The site on this bacterial DinB family protein posed a problem of mixed chemistry. A binder had to cover a helical surface where glycines lay beside a tryptophan, while also accommodating a pair of lysines, several histidines and nearby acidic loops. All structures and effects described here were computed, and none was measured experimentally.

Target sequence: MDVFEAVVESWDRQARIIDSLAELVTDKNRKVTPGEERLELDMQLCHIHGCRKGWLKQSSPQHLQGLGMAMVQVSEDDWQPNPDLNIIREQVKLSAKAVRDAFTDAVAAGKETLEPYDHPVLFLQHMLWHEGWHAGQIILALRNAGEEPTEEWEEKHIWELWRGVEVWP

Starting minibinder: SSDEREEKALKLLFRLMDKMHSGGDSLSAKKRKKLQNLFYTLENAMDNDDDDFDLDKIMEKLEKL

Co-folded model of the target and the binder:
């Protein structure tokens, strides 16, 4: 596996982890926060999606095609997470693929940058960092709801995915 | 020009994203909600290629936060 293939693989593992966490957000817990003044569980997902789109708008706007919003406008100055969590989860999956494709296309085209990042790898690395930060907040919010994932769940859906040991041929 | 307008919209979008992330402990829930509403309003306008969208209005609202 060369370095660019490994970077794509790291993004694919990240995307699966985020998708698994998104499945734990339910109509009952969607408004729980990791702490006072922090983003609710459904907003964590919408924020991840919105930021992926934001970075794509500058770096690779052609990859926005087919992406929608996970938020809905309820009035001129009021945006809320979509009441249908399945729409939010679908958009999160679509934006993960768009980011992946933006990176792979940039590498295939021999691009040295993905604006504003001075290298395509740094584009992905920033999003990995950003989403890891939010993944931690999602876990903390689930704990506050009394629904913290078990060690078995985290091993299967987070740590085994990162190590790749159980998925290595 | 349309290039200058697009560059202005992108700079504003990134400034909003930066503000949403860098506010930390000083960012109240009210401020965060206002920032989010500006961000998603801008995202929607950009998604729809709304050439008539008032970018200066978004900038003015952001400066008051």
């Amino acid at each position: 596996m060369d370095v660019f293939e490994a970077v794509v693989e790291s993004w694919d593992r990240q995307a699966r982890i985020i998708d698994s966490l998104a499945e734990l957000v339910t109509d009952k817990n969607r408004k729980v926060t990791p702490g006072e003044e922090r983003l609710e569980l459904d907003m964590q997902l919408c924020h991840i999606h919105g930021c992926r789109k934001g970075w794509l708008k500058q770096s690779s706007p052609q990859h926005l095609q087919g992406l929608g919003m996970a938020m809905v406008q309820v009035s001129e100055d009021d945006w809320q997470p979509n009441p249908d969590l399945n729409i939010i989860r679908e958009q999160v999956k679509l934006s993960a693929k768009a980011v992946r494709d933006a990176f792979t296309d940039a590498v295939a085209a021999g691009k040295e940058t993905l604006e504003p990042y001075d290298h395509p790898v740094l584009f992905l690395q920033h999003m990995l960092w950003h989403e890891g930060w939010h993944a931690g907040q999602i876990i903390l919010a689930l704990r506050n709801a009394g629904e913290e994932p078990t060690e078995e769940w985290e091993e299967k859906h987070i740590w085994e995915l990162w190590r790749g040991v159980e998925v290595w041929p | 020009s349309s290039d200058e307008r697009e560059e202005k919209a992108l700079k504003l979008l990134f400034r909003l994203m930066d503000k949403m992330h860098s506010g930390g402990d000083s960012l109240s829930a009210k401020k965060r909600k206002k920032l989010q509403n500006l961000f998603y309003t801008l995202e929607n306008a950009m998604d729809n290629d709304d050439d008539d969208f008032d970018l200066d209005k978004i900038m003015e609202k952001l400066e008051k936060l």

In the 65-residue starting design, helix 1 lay against the target's Gly54, Trp55 and Gln58, and helix 2 reached from its Glu37 past Trp79 to Lys53 and Lys57. Each mutant was compared with its parent sequence, the best design up to that point. Throughout, changed residues belong to the binder and the partners they touched to the target.

## Mutant 1

Ser28, a loop residue that grazed target Glu37, was changed to Lys. The change was predicted to be neutral and was not kept. Lysine stayed just as marginal, forming no salt bridge despite its complementary charge.

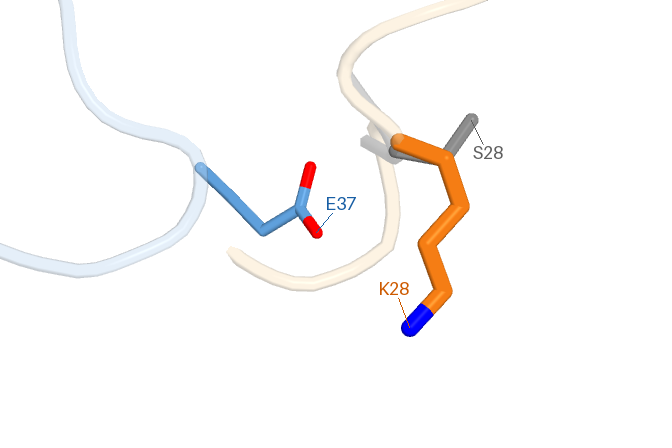
Ser28 to Lys near target Glu37, with the old side chain in gray, the new in orange and the target in blue. Here and below, any dashes link polar atoms that lie close in one sampled model; a bond that most other predictions lack is treated as absent in the text.

## Mutant 2

Asp47 to Asn altered a helix 2 residue that formed salt bridges with target Lys53 and Lys57. The mutant ranked far lower. Asparagine only brushed the lysines, and since it is about the size of aspartate, the missing charge was the likely cause.

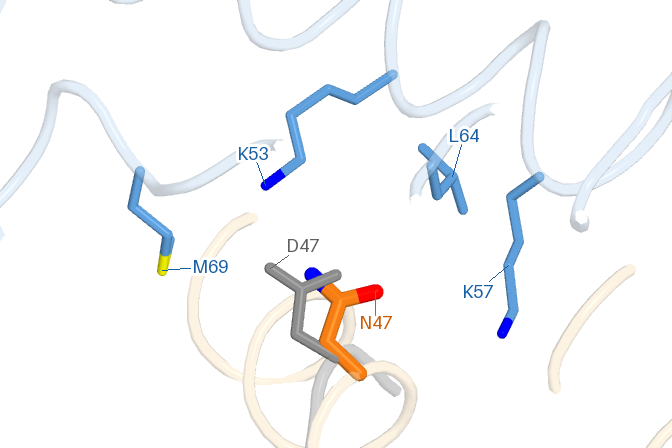
Asp47 to Asn beside target Lys53 and Lys57.

## Mutant 3

Leu10 to Thr, Phe14 to Ile, His21 to Ser and Met46 to Tyr were combined. Leu10, Phe14 and Met46 had together covered target Trp55, Lys57 and Gln58, while His21 hydrogen-bonded to His47 and His130. Binding was predicted to be weaker. Tyr46 still rested on Lys57, but the three smaller helix 1 residues hardly reached the target, suggesting a cost from lost packing.

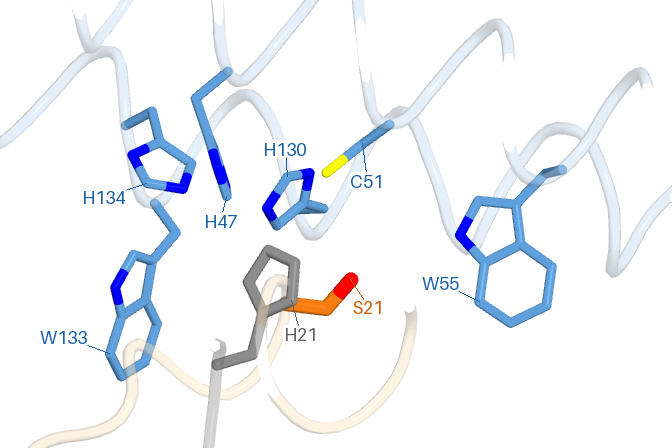
His21 to Ser among target His47, Trp55 and His130.

## Mutant 4

The changes were Phe14 to Tyr, Met17 to Ala, Lys33 to Asn and Tyr40 to Trp, at residues whose partners included target Trp55, Gly54, Asp78 and Met69, respectively. They were predicted to destabilize the complex greatly. Both new aromatic rings still packed, but Asn33 had no stable partner and Ala17 left Gly54 and Trp55. The uncovered patch may have contributed, although no change was isolated.

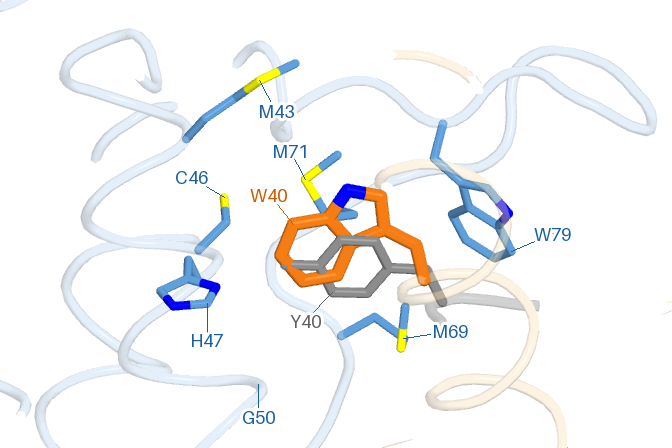
Tyr40 to Trp among target Cys46, His47, Met71 and Trp79.

## Mutant 5

His21 to Ile, Arg32 to Ile, Asn37 to Ile and Thr41 to Trp replaced residues that hydrogen-bonded to target His47, His130, Glu37, Asp77 and Trp79. This mutant ranked much lower. It could not be placed reliably on the target, perhaps because so many polar groups had given way to hydrophobic ones.

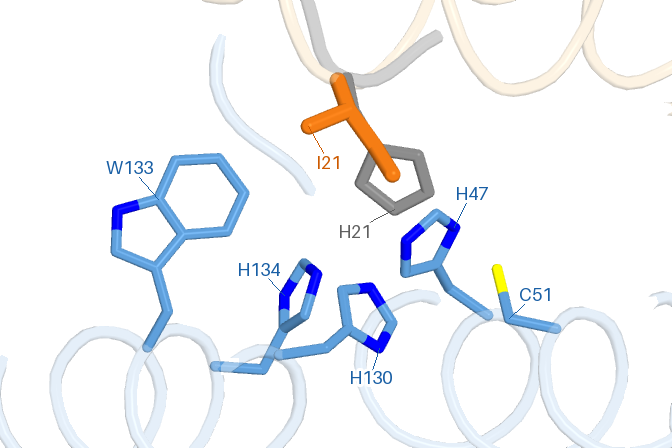
His21 to Ile, laid onto the parent pose, near target His47 and His130.

## Mutant 6

Helix 1 received Leu10 to Arg, Leu13 to Phe, Met17 to Leu and His21 to Thr. The first three had lain along the target helix from Cys51 to Gln58, and His21 had met His47 and His130. The mutant was predicted to bind more tightly and became the parent sequence.

Arg10 made a backbone hydrogen bond to Gln58, Phe13 covered Gly54 and Lys57, Leu17 packed against Gly54 and Trp55, and Thr21 hydrogen-bonded to Trp55. Glycine leaves a helix surface open to larger side chains, so a closer fit around Gly54 and Trp55 was a plausible reason, though the four changes shared the credit.

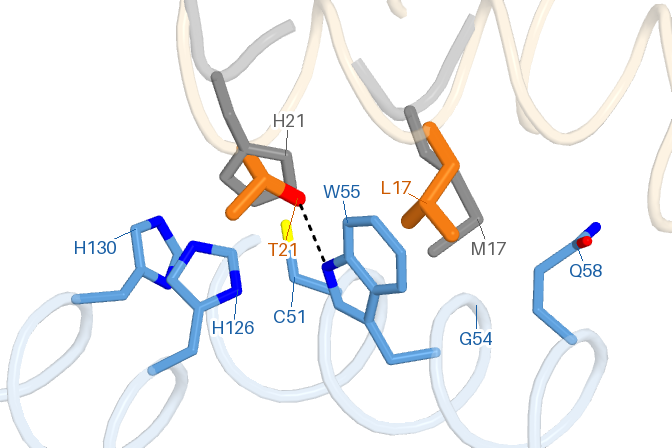
His21 to Thr and Met17 to Leu near target Gly54, Trp55 and His130, with the old binder laid onto the new pose.

## Mutant 7

Phe13 to Asp, Phe14 to Leu and Leu17 to Lys changed the cluster over target Gly54 and Trp55, and Glu43 to Arg changed a salt-bridge partner of Lys53. Predicted binding was far worse, with no dependable pose. Charges on the nonpolar patch and repulsion from Lys53 could both have contributed.

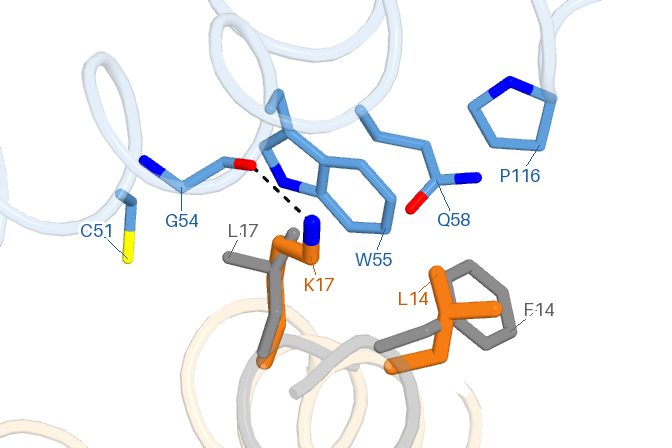
Leu17 to Lys and Phe14 to Leu beside target Gly54, Trp55 and Gln58.

## Mutant 8

The binder's own Lys57, in helix 3 and without a lasting target contact, was changed to Asn. The ranking was essentially unchanged, and the parent sequence was retained. Asparagine found no partner either, consistent with a peripheral position.

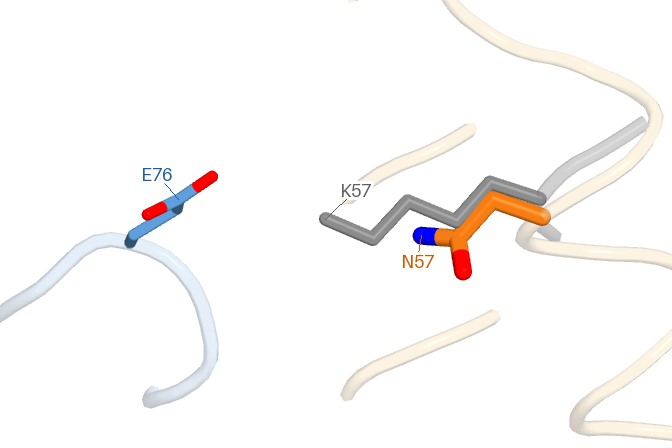
Binder Lys57 to Asn near target Glu76.

## Mutant 9

Phe14 to His and Leu17 to Ala altered two residues resting on target Trp55, while Lys33 to Asp and Asn37 to Thr altered two that held the stretch from Asp77 to Trp79. The set was predicted to be strongly deleterious. The binder shifted, Ala17 scarcely touched the target, Asp33 lost contact, and binder Thr21 gave up its bond to Trp55. Alanine was probably too small to replace leucine, though it was only one of four changes.

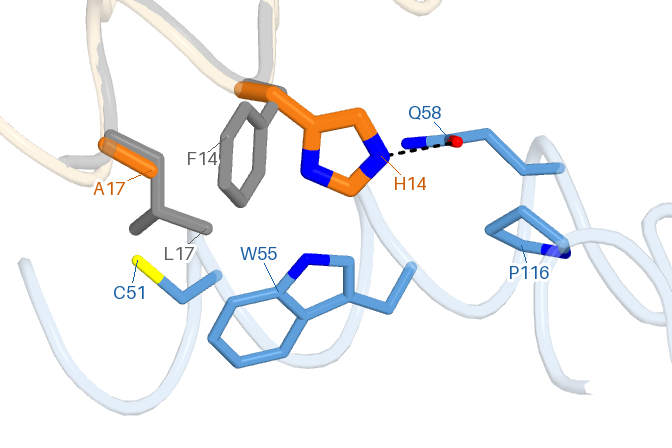
Phe14 to His and Leu17 to Ala near target Trp55 and Gln58, with the old binder laid onto the new pose.

## Mutant 10

Leu17 to Val, Asp25 to Trp, Thr41 to Ile and Met46 to Val involved residues touching target Trp55, Arg38, Trp79 and Lys57, respectively. The mutant ranked far lower. Val17 kept leucine's partners and Trp25 lay against Arg38, Trp133 and Gln137, but the hydrogen bonds from positions 25 and 41 disappeared and Val46 fell short of Lys57. The added packing apparently could not offset such losses.

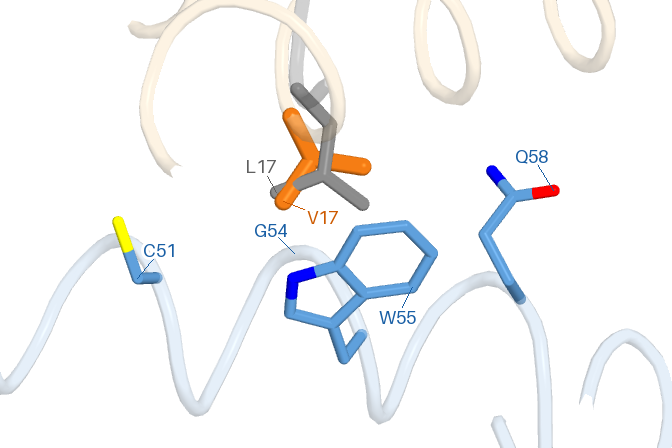
Leu17 to Val against target Gly54 and Trp55.

## Mutant 11

This mutant carried Met20 to Phe, Asp25 to Ala, Arg32 to Trp and Glu43 to Arg. Met20 had skimmed target His47 and Cys51, and the others had bonded to Arg38, Glu37 and Lys53, respectively. It was predicted to bind worse. Both new rings packed against His47, but those polar bonds were lost and Arg43 brought a positive charge next to Lys53, which may have outweighed the gain.

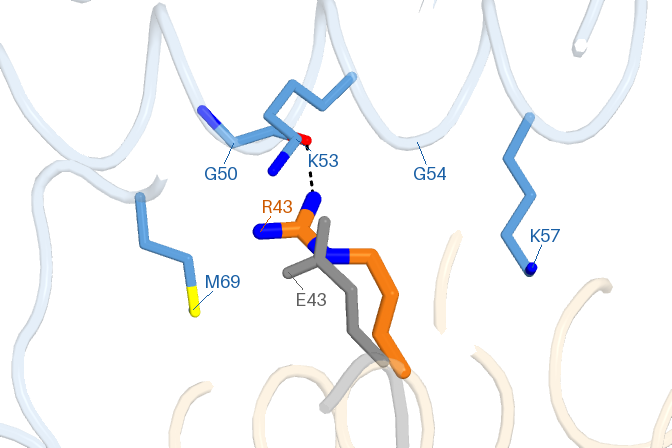
Glu43 to Arg near target Gly50, Lys53 and Lys57.

## Mutant 12

Lys33 to Glu reversed a charge that paired with target Asp78 and hydrogen-bonded to the Trp79 backbone. The predicted effect was neutral, and the change was not adopted. Glu33 lost both interactions and sat near the like charge of Asp78, so this salt bridge seemed to contribute little.

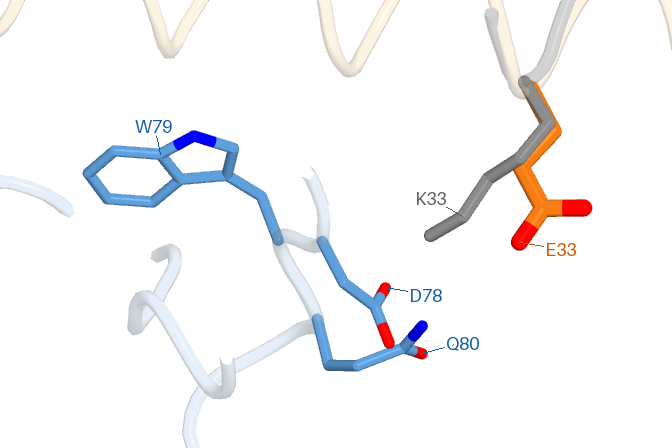
Lys33 to Glu beside target Asp78 and Trp79.

## Mutant 13

Arg32, which bonded to the backbone of target Glu37 and leaned on Leu39 close to Arg38, was changed to Glu. The mutant ranked about level with the parent sequence, which stayed in place. Glu32 kept the Leu39 contact but not the hydrogen bond, a loss possibly balanced by relief of repulsion from Arg38.

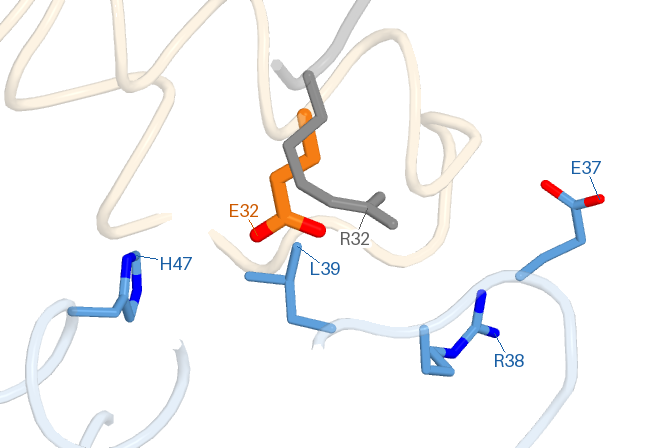
Arg32 to Glu alongside target Glu37, Arg38 and Leu39.

## Mutant 14

Leu17 to Pro, Ala29 to Thr, Glu43 to Arg and Asp47 to Gly were made together. Leu17 had covered target Gly54 and Trp55, Ala29 had met Glu37, and the acids had paired with Lys53 and Lys57. A large destabilization was predicted, and the binder's placement was uncertain. Proline and glycine both tend to weaken helices, and removing the two acids probably added to the damage.

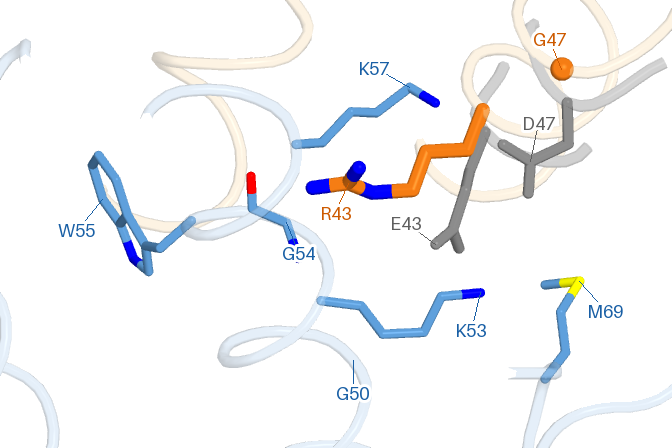
Glu43 to Arg and Asp47 to Gly, laid onto the parent pose, near target Lys53 and Lys57.

## Mutant 15

Phe14 to Ser accompanied Ser22 to Glu, Arg32 to Asn and Lys33 to Asn. Phe14 had packed against target Trp55, Gln58 and Pro116, Ser22 had grazed His126, and the basic residues had bonded to Glu37 and Asp78. The mutant was predicted to bind much more weakly. Ser14 offered only a hydrogen bond to Gln58, and neither asparagine kept the old bonds. Since positions 32 and 33 had each tolerated a substitution, the missing ring was the likeliest cause.

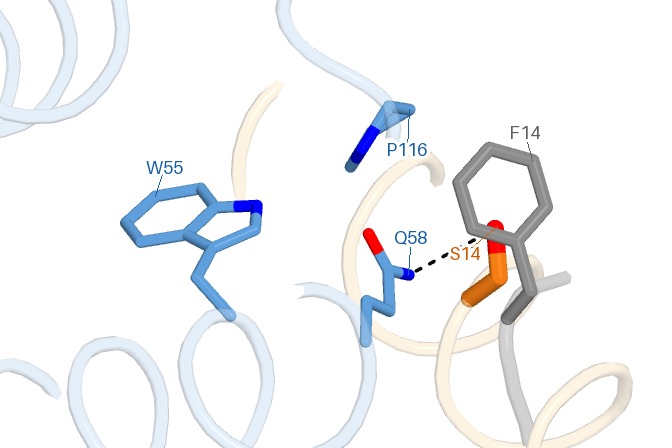
Phe14 to Ser beside target Trp55, Gln58 and Pro116.

## Mutant 16

Arg10 to Gln, Leu17 to Tyr, Ala29 to Glu and Arg32 to Gln came next. Arg10 had contacted target Gln58, Leu17 had covered Gly54 and Trp55, and the other two had bonded to Glu37. The result ranked far lower. Tyr17 reached His126 and His130 in a shifted pose, Glu29 lost contact, and binder Thr21 no longer bonded to Trp55. Tyrosine may have been too bulky for the original arrangement.

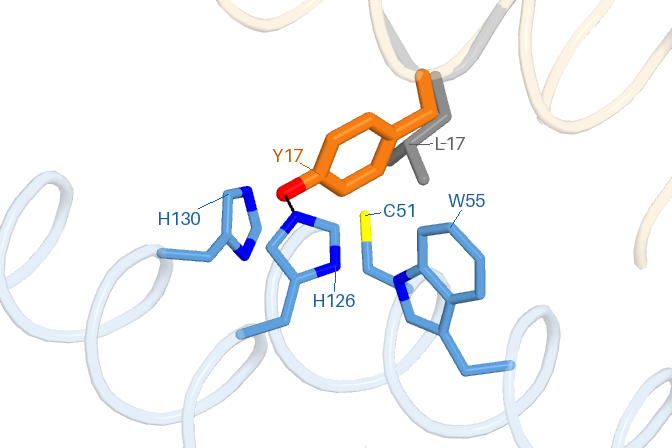
Leu17 to Tyr among target Trp55, His126 and His130, with the old binder laid onto the new pose.

## Mutant 17

Leu17 to Met alone restored the starting residue over target Gly54 and Trp55. The reversion was predicted to be strongly deleterious. Methionine packed against Cys51 and Trp55 but left Gly54, while binder Thr21 lost its bond to Trp55 and binder Asp47 its bridge to Lys57. In this background, leucine's shorter, branched shape appeared to seat the binder so that other contacts could form.

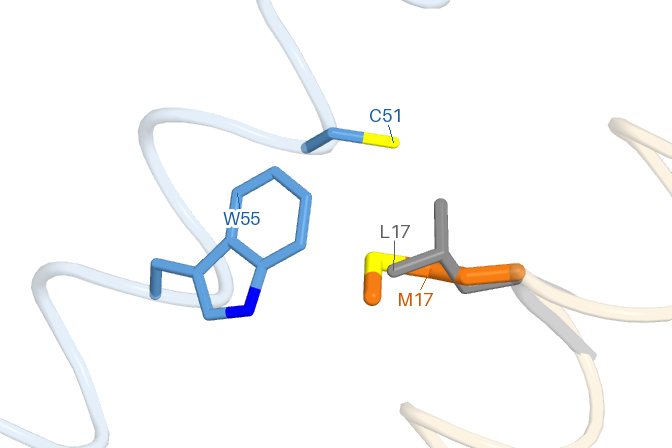
Leu17 to Met near target Cys51 and Trp55, with the old binder laid onto the new pose.

## Mutant 18

Glu43 to Asp shortened a helix 2 side chain that paired with target Lys53. The change was predicted to stabilize the complex and was carried into the parent sequence. Asp43 bridged both Lys53 and Lys57 and made a backbone hydrogen bond to the latter, while binder Asp47 regained Lys53. The shorter acid probably let the two carboxylates share both lysines.

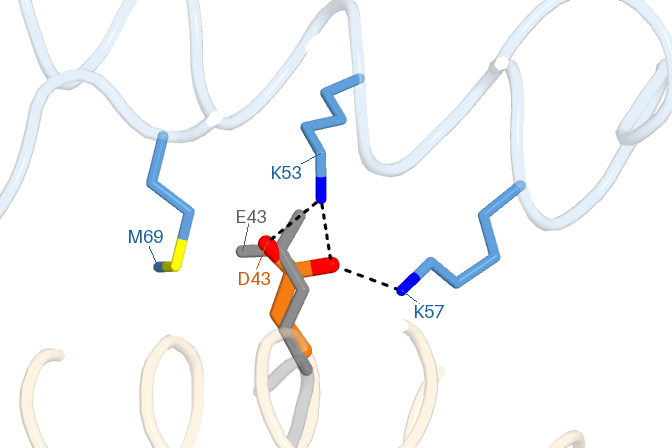
Glu43 to Asp beside target Lys53, Lys57 and Met69.

## Mutant 19

Leu17 to Ile, Asp25 to Glu, Leu27 to His and Thr41 to Ser were combined. Leu17 had covered target Gly54 and Trp55, Asp25 had bonded to Arg38 and Trp133, and Thr41 to Trp79, while Leu27 had no regular partner. Binding was predicted to be far worse. Ile17 still packed and Ser41 kept its bond, but Glu25 lost both bonds and binder Thr21 lost its bond to Trp55. These losses may have mattered, but did not clearly explain so large an effect.

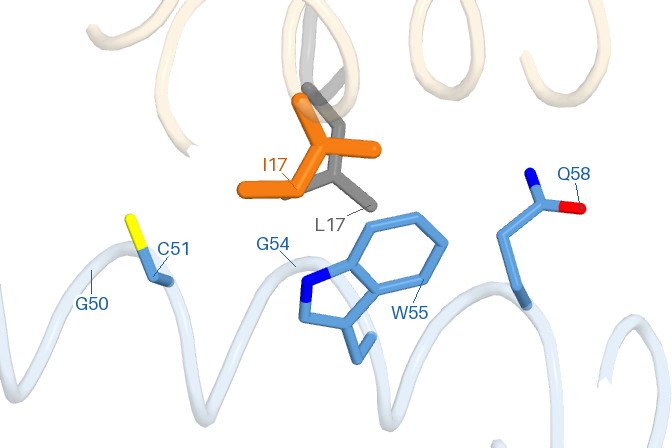
Leu17 to Ile against target Cys51, Gly54 and Trp55.

## What the predictions favored

The best design was mutant 18, which carried Leu10 to Arg, Leu13 to Phe, Met17 to Leu, His21 to Thr and Glu43 to Asp. It ranked higher than the start, and its interface was predicted with confidence.

Final sequence: SSDEREEKARKLFFRLLDKMTSGGDSLSAKKRKKLQNLFYTLDNAMDNDDDDFDLDKIMEKLEKL

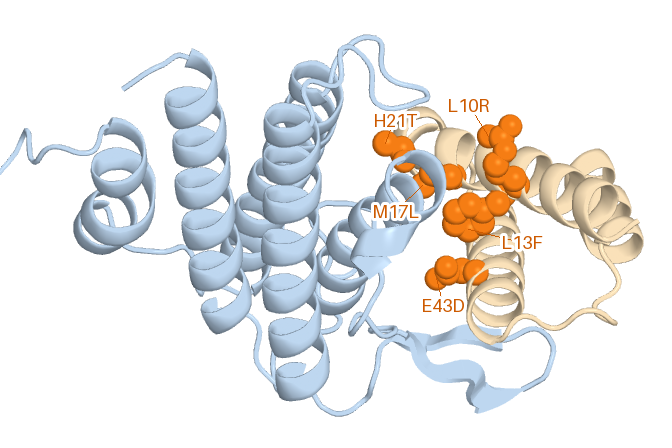
The final complex, with the target in pale blue, the binder in pale orange and side chains that differ from the start as orange spheres.

On helix 1, the predictions favored a fitted hydrophobic cover for target Gly54 and Trp55, made of binder Phe13, Phe14 and Leu17, with the leucine best supported by a single change. Binder Thr21 added a hydrogen bond to Trp55 that was missing in several of the poorly ranked mutants. On helix 2, they favored aspartates at positions 43 and 47, facing target Lys53 and Lys57. Binder Tyr40, Asn37 and Thr41 supplied aromatic packing and hydrogen bonds around target Trp79, though none was tested alone.

Binder positions 28, 32, 33 and 57 each tolerated the single change tried, so not every modelled salt bridge carried equal weight. The predictions argued most directly against methionine in place of Leu17 and against neutralizing Asp47. Combined changes also suggested avoiding other replacements for Leu17, a small residue at position 14, and a positive charge at position 43 opposite the target's lysines.